# A nanobody against the ThiamineS protein of Hirschia

Target, the ThiamineS protein from Hirschia: MTTILFFGKISDVIGSQITYKFSDSSLNVGQLRSQLSTIHECPELNDLTIRVSVNDELVAETDMVKPIDTIAFLSPFSGG

Starting nanobody (VHH), numbered sequentially along the chain: QVQLQESGGGSVQAGGSLTLSCAASGYTDSIIVMGWFRQAPGKENEGVAAILLKVGFATYADSVKGRFTISRDNAKDTVYLRMNSLKPEDTAIYYCASANGNKFSASAVDYWGQGTQVTVSS

Computed backbone of the complex, before any changes:
């Protein structure tokens, strides 16, 4: 089980973290985003202004992720 | 246990530039997000920019997007706000703020600086 973190406004929708079980050890960021959007009924995750970090580095949708990675979805922090 | 010290405020003509600095001291390992709020006379406190320190992910209010840039110096526990193309409506007291959580609204801020005045004249 892998913990996935959520920062900014998206955390109000899906929570500050979730657990995710990799069925195989290989998928890219875009596939992960789509699966989480479906599993958690959170279409807001499909907004690509929500960036993704892997092991504290911003990554592209085509970059691969692994169960041992630290993964975070990063949305804008709004004041107020 | 965290102290925030702003510097770099002042007066400038419209179209000019200023850079604000905010140095954090004390128990800084707990800080997750740093950023800036501003309050103009007769206006509500407004979030300006924030940066997630570990990753460097930055976000901006729509009113400053493209003109302001927030950055972090990894070695000094310091964030900077570079303000270009300044307008009279940018005139405000700018407050550095830090949060130990993953949200950055005024109610989620854990520590505030004392503020620095920015004045932009026509």
């Amino acid at each position: 089980m892998t913990t996935i973190l959520f920062f900014g406004k998206i955390s109000d929708v899906i929570g500050s973290q979730i657990t995710y079980k990799f069925s195989d050890s290989s998928l890219n960021v875009g596939q992960l985003r789509s699966q989480l959007s479906t599993i958690h009924e959170c279409p807001e995750l499909n907004d690509l202004t929500i960036r993704v970090s892997v092991n504290d580095e911003l990554v592209a949708e085509t970059d691969m992720v692994k169960p041992i990675d630290t993964i975070a979805f990063l949305s804008p922090f709004s004041g107020g | 246990q965290v102290q925030l010290q702003e510097s770099g405020g002042g007066s400038v003509q419209a179209g000019g530039s200023l850079t604000l600095s905010c140095a954090a001291s004390g128990y800084t390992d707990s800080i997750i997000v740093m950023g800036w709020f501003r309050q103009a006379p007769g206006k509500e406190n407004e979030g300006v920019a924030a940066i997630l320190l570990k990753v460097g992910f930055a976000t901006y209010a729509d009113s400053v997007k493209g003109r302001f840039t927030i950055s972090r110096d990894n070695a000094k526990d310091t964030v900077y706000l570079r303000m270009n193309s300044l307008k009279p409506e940018d005139t405000a007291i700018y407050y550095c703020a830090s949060a130990n959580g993953n949200k950055f609204s005024a109610s989620a801020v854990d520590y505030w600086g004392q503020g620095t005045q920015v004045t932009v004249s026509s």

All structures and binding changes described here were computed by a predictive model rather than measured.

## Round 1: CDR1 and CDR3

The V33->M + N102->L variant was predicted to bind less tightly than its parent, the starting nanobody. Binder V33 had rested against target F77, while binder N102 had hydrogen-bonded to the backbone of target F6 and G8. A leucine side chain cannot form hydrogen bonds, but the variant had no reliable modelled pose, and neither mutation could be singled out. The parent was kept.

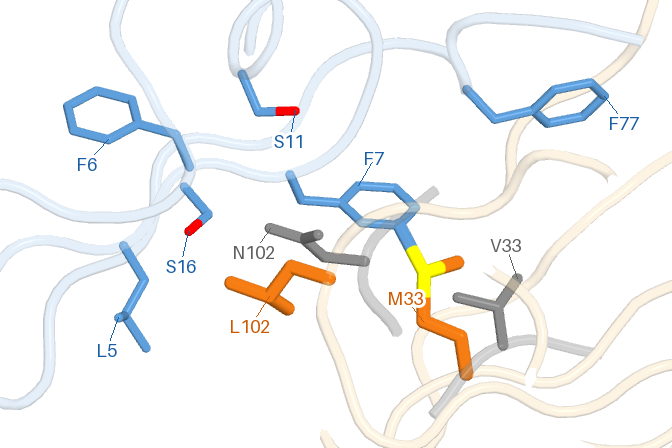
V33->M + N102->L near target F6, F7, S16 and F77, with old side chains in gray, new ones in orange and target residues in blue. Dashes in these pictures mark polar contacts in a single prediction; the text counts only contacts that most of the models share.

## Round 2: CDR1 and CDR2

Per the model, I32->E + F57->V probably lowered affinity sharply, and the pair was dropped. Binder I32 had lain against target F7, and binder F57 against target R51, L74 and S75. The variant could not be placed with confidence. A charge beside a phenyl ring and the loss of a broad aromatic surface were both plausible liabilities.

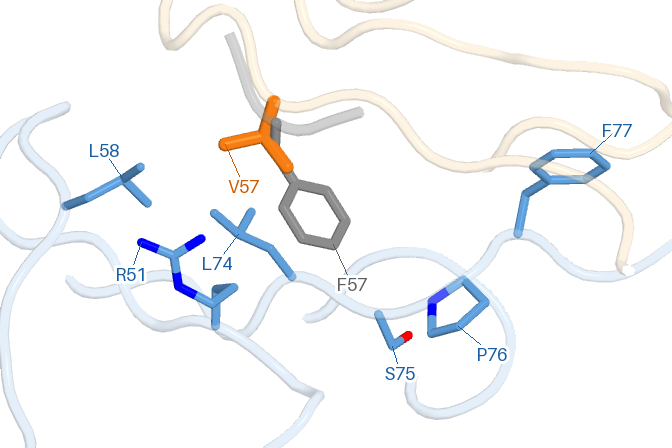
F57->V with target R51, L74 and S75.

## Round 3: CDR2

With L52->D + F57->M, affinity was expected to fall steeply, so the parent stood. Binder L52 had occupied a hydrophobic spot against target F7 and L74, where aspartate would probably be costly to strip of water. Methionine also removed the ring at binder position 57. No dependable complex emerged, and the two effects could not be separated.

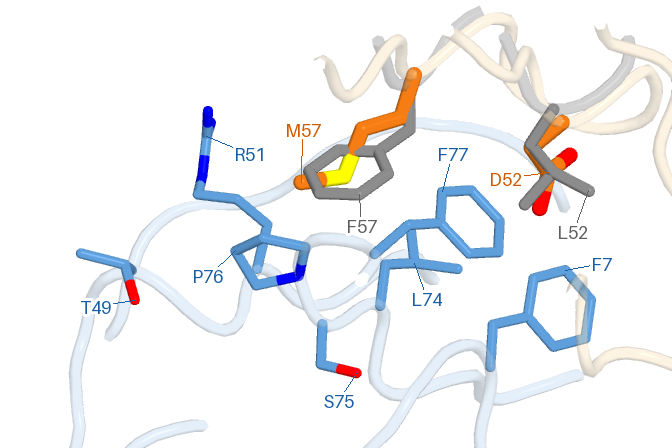
L52->D + F57->M among target F7, R51, L74 and S75.

## Round 4: CDR2

L52->P on the binder sent predicted binding far below the parent's and was discarded. The model found no convincing pose to replace the one in which leucine met target F7 and L74. Proline is nonpolar, but it restricts the backbone and lacks an amide hydrogen, so it may have distorted this part of CDR2.

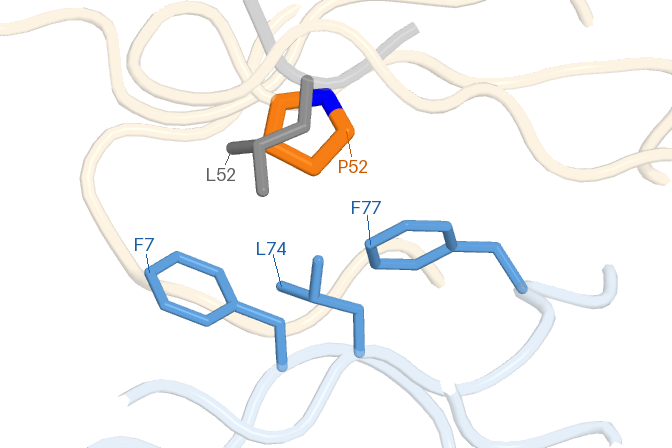
L52->P beside target F7, L74 and F77.

## Round 5: CDR2

The F57->Y variant was predicted to bind about as tightly as the parent, which was retained. Tyrosine covered target R51, L74 and S75 just as phenylalanine had, suggesting that the ring mattered and the hydroxyl added little. The salt bridge from binder K54 to target D56 disappeared without an evident net cost.

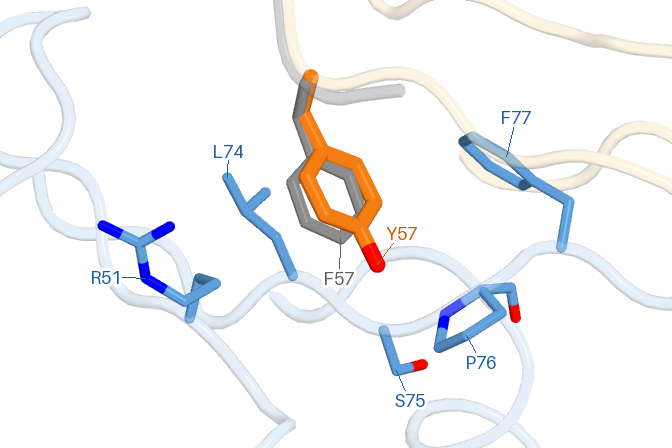
F57->Y with target R51, L74 and S75.

## Round 6: CDR2

According to the model, K54->A + V55->W probably weakened binding, and neither was kept. Binder K54 had paired with target D56, and binder V55 had fitted against target S53, D56 and L58. The variant's pose was uncertain. Tryptophan may have been too bulky, although the simultaneous loss of the lysine left the cause open.

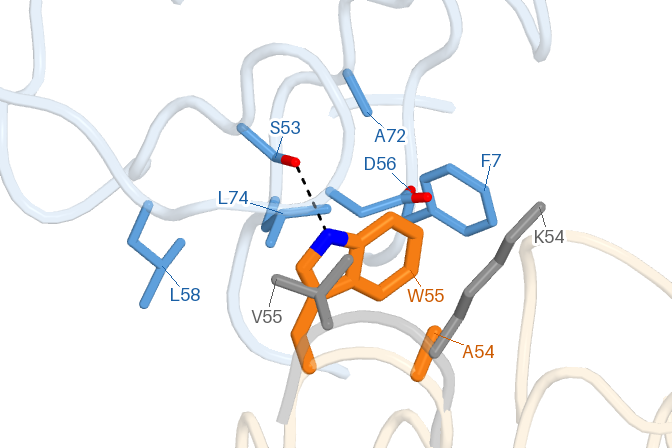
K54->A + V55->W near target S53, D56 and L58.

## Round 7: CDR2

With T59->S, affinity was expected to increase, and this variant became the parent. Binder T59 had leaned on the target's loop residues P76 and F77. Serine stayed against P76 and gained a hydrogen bond to the F77 backbone. Removing the methyl group may have let the hydroxyl turn toward that partner.

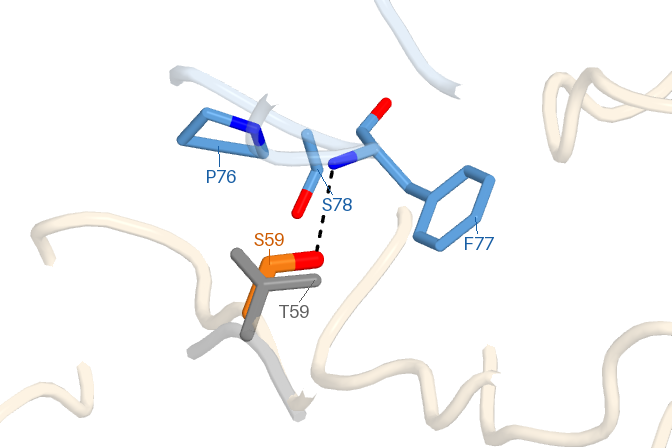
T59->S beside target P76 and F77.

## Round 8: CDR2

S59->G on the binder moved predicted binding down from the new parent, so serine stayed. Glycine only grazed target F77, giving up both the hydrogen bond and the contact with target P76. The previous gain therefore seemed to come from what serine could do there, since further shrinking did not help.

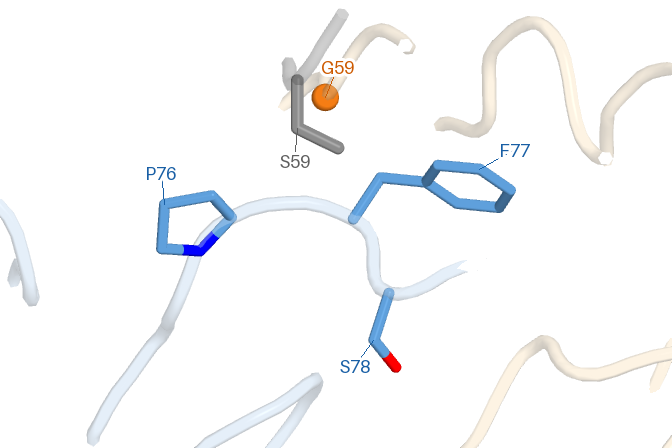
S59->G beside target P76 and F77.

## Round 9: CDR2 and CDR3

The F57->I + N102->I variant was predicted to bind far less tightly than the parent and was set aside. Binder F57 had spanned target R51 and L74 through P76, while binder N102 had hydrogen-bonded to the backbone of target F6, G8 and S16. With an aromatic ring and a polar side chain removed together, the model gave no trustworthy arrangement, and their shares of the loss were unknown.

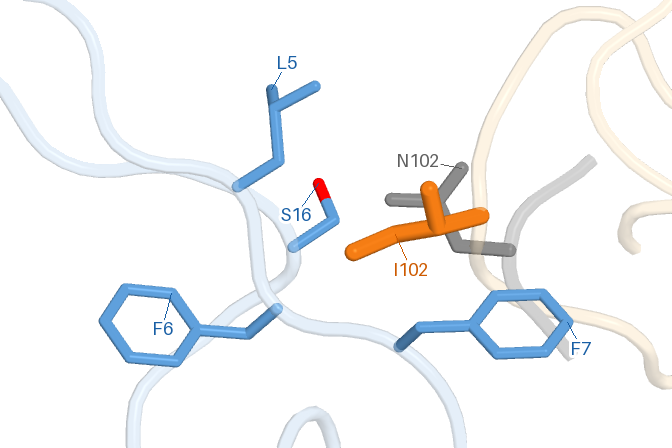
N102->I near target F6, F7 and S16.

## Round 10: CDR2

In the model, F57->L probably reduced affinity, and the parent was kept. Leucine still reached target R51 and L74 but no longer S75 or P76, and binder V55 lost touch with target S53. Since tyrosine had been tolerated, this patch appeared to prefer a broad, flat ring to a merely hydrophobic side chain.

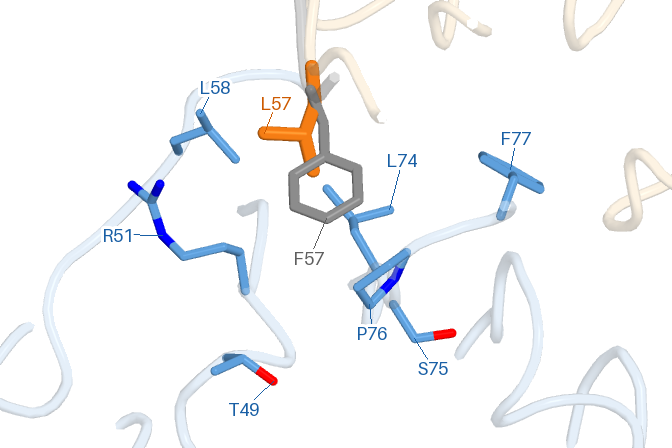
F57->L with target R51, L74, S75 and P76.

## Round 11: CDR2 and CDR3

Under L52->V + N102->T, affinity was expected to rise, and both mutations passed into the next parent. Binder V52 held target F7 and L74 but gave up leucine's contact with F77, while binder V33 switched from target F77 to F7. Binder T102 preserved the backbone hydrogen bonds to target F6 and G8, bonded to S16, and added packing against F6.

Threonine's combination of hydroxyl and methyl groups plausibly suited a site that was both polar and aromatic. Neither mutation was tested alone, however, so the gain belonged to the pair.

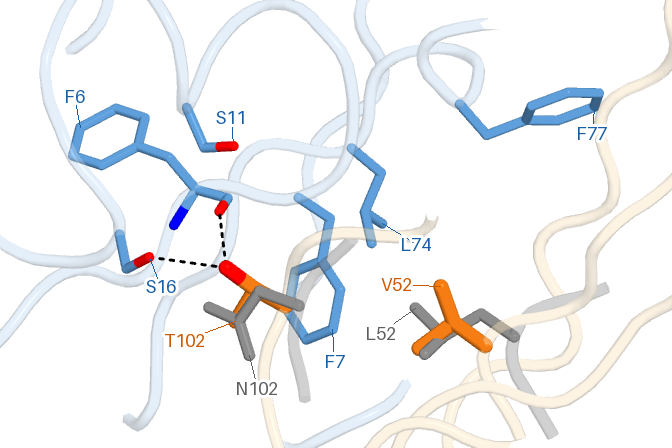
L52->V + N102->T among target F6, F7, S16 and L74.

## Round 12: CDR3

T102->I on the binder put predicted binding far below the parent's, and threonine was retained. Isoleucine still touched target F6, F7 and S16, but the hydrogen bonds were gone, even the one between the binder's backbone and that of target G8. Binder V52 also lost target L74, and binder K103 lost target S11. Both side chains branch at the beta carbon, which pointed to the hydroxyl as the key feature and fitted the poor showing of earlier variants with leucine or isoleucine here.

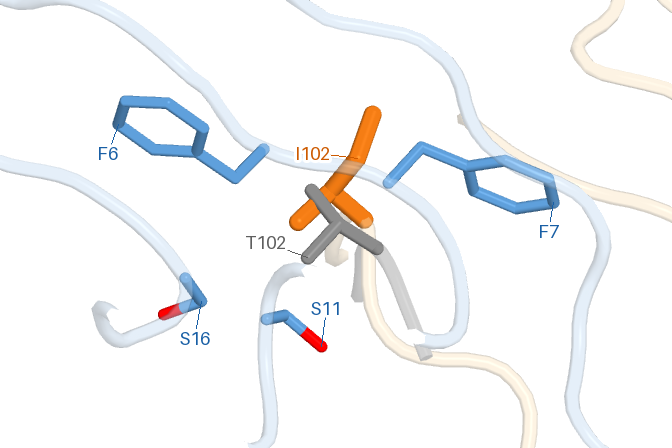
T102->I beside target F6, F7 and S16.

## Round 13: CDR2

The S59->F variant was predicted to bind roughly as tightly as the parent and was not adopted. Phenylalanine gave up the hydrogen bond to target F77 but spread across target L74 through F77. Its binder neighbors adjusted: F57 traded target S75 for L58, V52 lost target L74, and V33 regained target F77. Wider packing seemed to compensate for the missing bond, which glycine could not have done.

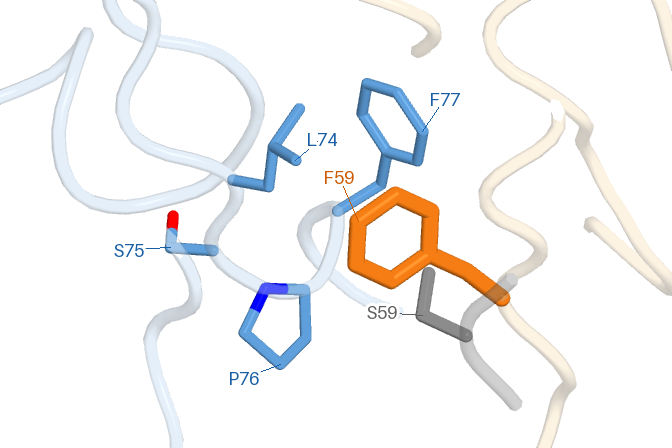
S59->F along target L74, S75, P76 and F77.

## Round 14: CDR3

Per the model, F104->L probably lowered affinity, so the parent stood. Binder F104 had pressed against target F77, which leucine scarcely reached. Binder T102 also lost its hydrogen bond to target S16, although binder F57 picked up target P76. The loss of ring-to-ring contact was a likely explanation.

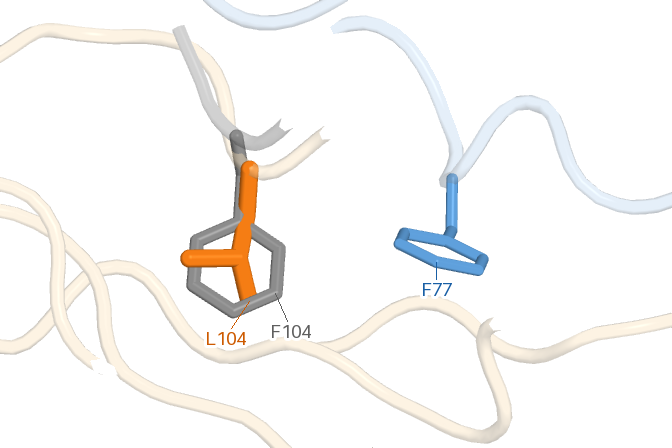
F104->L beside target F77.

## Round 15: CDR1 and CDR2

With V33->L + V55->A, affinity was expected to decrease, and the pair was dropped. Binder L33 met target F7 as valine had, whereas binder A55 only brushed the target S53, D56 and L58 patch that valine had covered. In CDR3, T102 lost its bond to target S16 and K103 its contact with target S11. An underfilled site at position 55 was plausible, but the mutations were not separated.

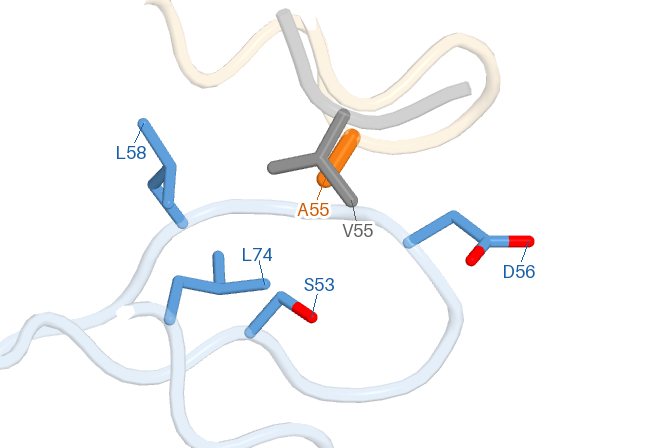
V55->A near target S53, D56, L58 and L74.

## Round 16: CDR1

I32->L on the binder raised predicted binding above the parent's and was carried forward. Leucine lay against target F7, as isoleucine had, so its own contacts did not explain the gain. Binder V33 and V52 both regained target F77, suggesting that moving the side-chain branch let the neighboring hydrophobic residues settle more closely.

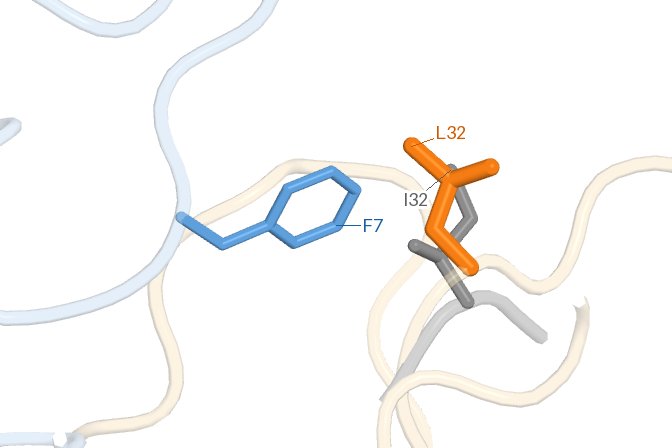
I32->L beside target F7.

## Round 17: CDR3

The F104->V variant was predicted to bind less tightly than the parent and was not kept. Valine still contacted target F77, so the contacts alone did not account for the decline. Together with the leucine result, it suggested that a smaller aliphatic group could not match an aromatic ring here.

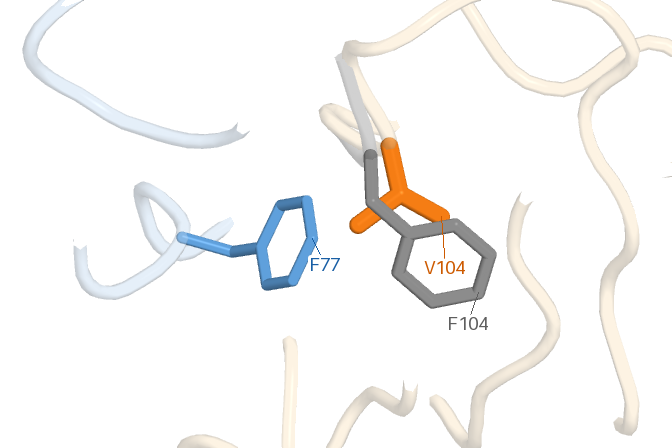
F104->V beside target F77.

## Round 18: CDR2

According to the model, V55->P probably left affinity about unchanged, and valine remained. Proline kept target S53 and L58 and exchanged target D56 for E57 and L74, while binder V33, V52 and S59 lost their packing against target F77. Unlike position 52, this site tolerated proline, perhaps because it is close to valine in size and the loop could accept its constraint.

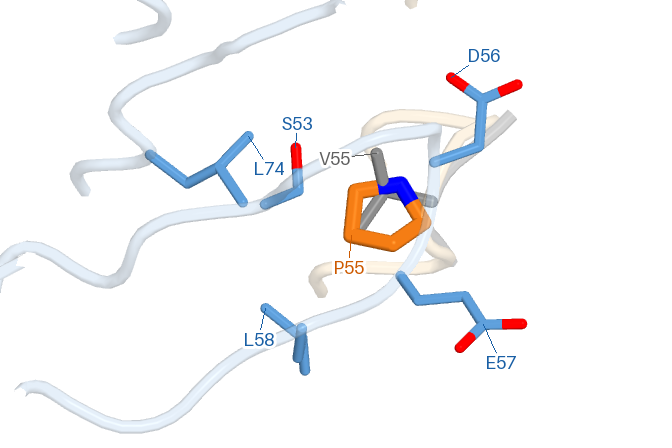
V55->P among target S53, D56, E57, L58 and L74.

## The resulting design

The best design came from round 16 and carried I32->L + L52->V + T59->S + N102->T. It was predicted to bind far better than the starting nanobody, with a confidently modelled interface.

Final sequence: QVQLQESGGGSVQAGGSLTLSCAASGYTDSILVMGWFRQAPGKENEGVAAIVLKVGFASYADSVKGRFTISRDNAKDTVYLRMNSLKPEDTAIYYCASANGTKFSASAVDYWGQGTQVTVSS

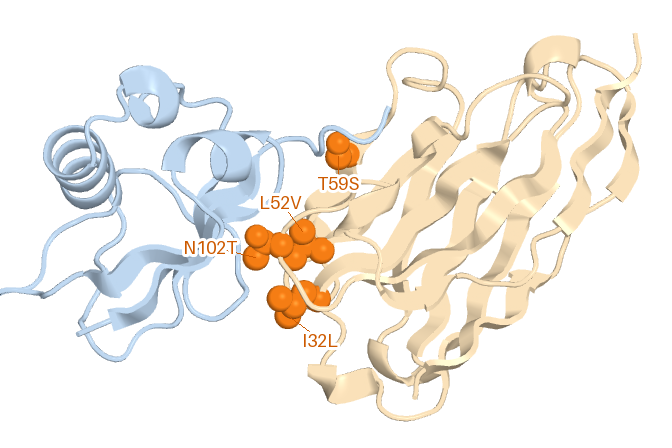
The whole final complex, with the target in pale blue, the binder in pale orange and the side chains that differ from the start as orange spheres.

## What the target wants from a binder

The predictions favored hydrophobic cover for target F7, L74 and F77, supplied by binder L32, V33, A50 and V52. They also favored aromatic rings at two binder positions: phenylalanine or tyrosine at 57, over target R51, L74 and S75, and phenylalanine at 104, against target F77.

Small hydroxyl-bearing side chains were favored beside exposed target backbone. Binder T102 bonded to target F6, G8 and S16, and binder S59 to target F77, although phenylalanine served about equally well at 59. Binder position 55 suited a compact valine or proline against target S53 and L58. Binder K103 kept a salt bridge to target D12 but was never varied, whereas the bridge from binder K54 to target D56 was absent from the final model.

The predictions most clearly disfavored isoleucine at binder position 102, proline at 52, glycine at 59, and the aliphatic replacements tried for the rings at 57 and 104. Acidic residues at 32 or 52, larger residues at 33, and alanine or tryptophan at 55 also appeared in variants with weaker predicted binding, but only alongside other mutations, so those cautions were less certain.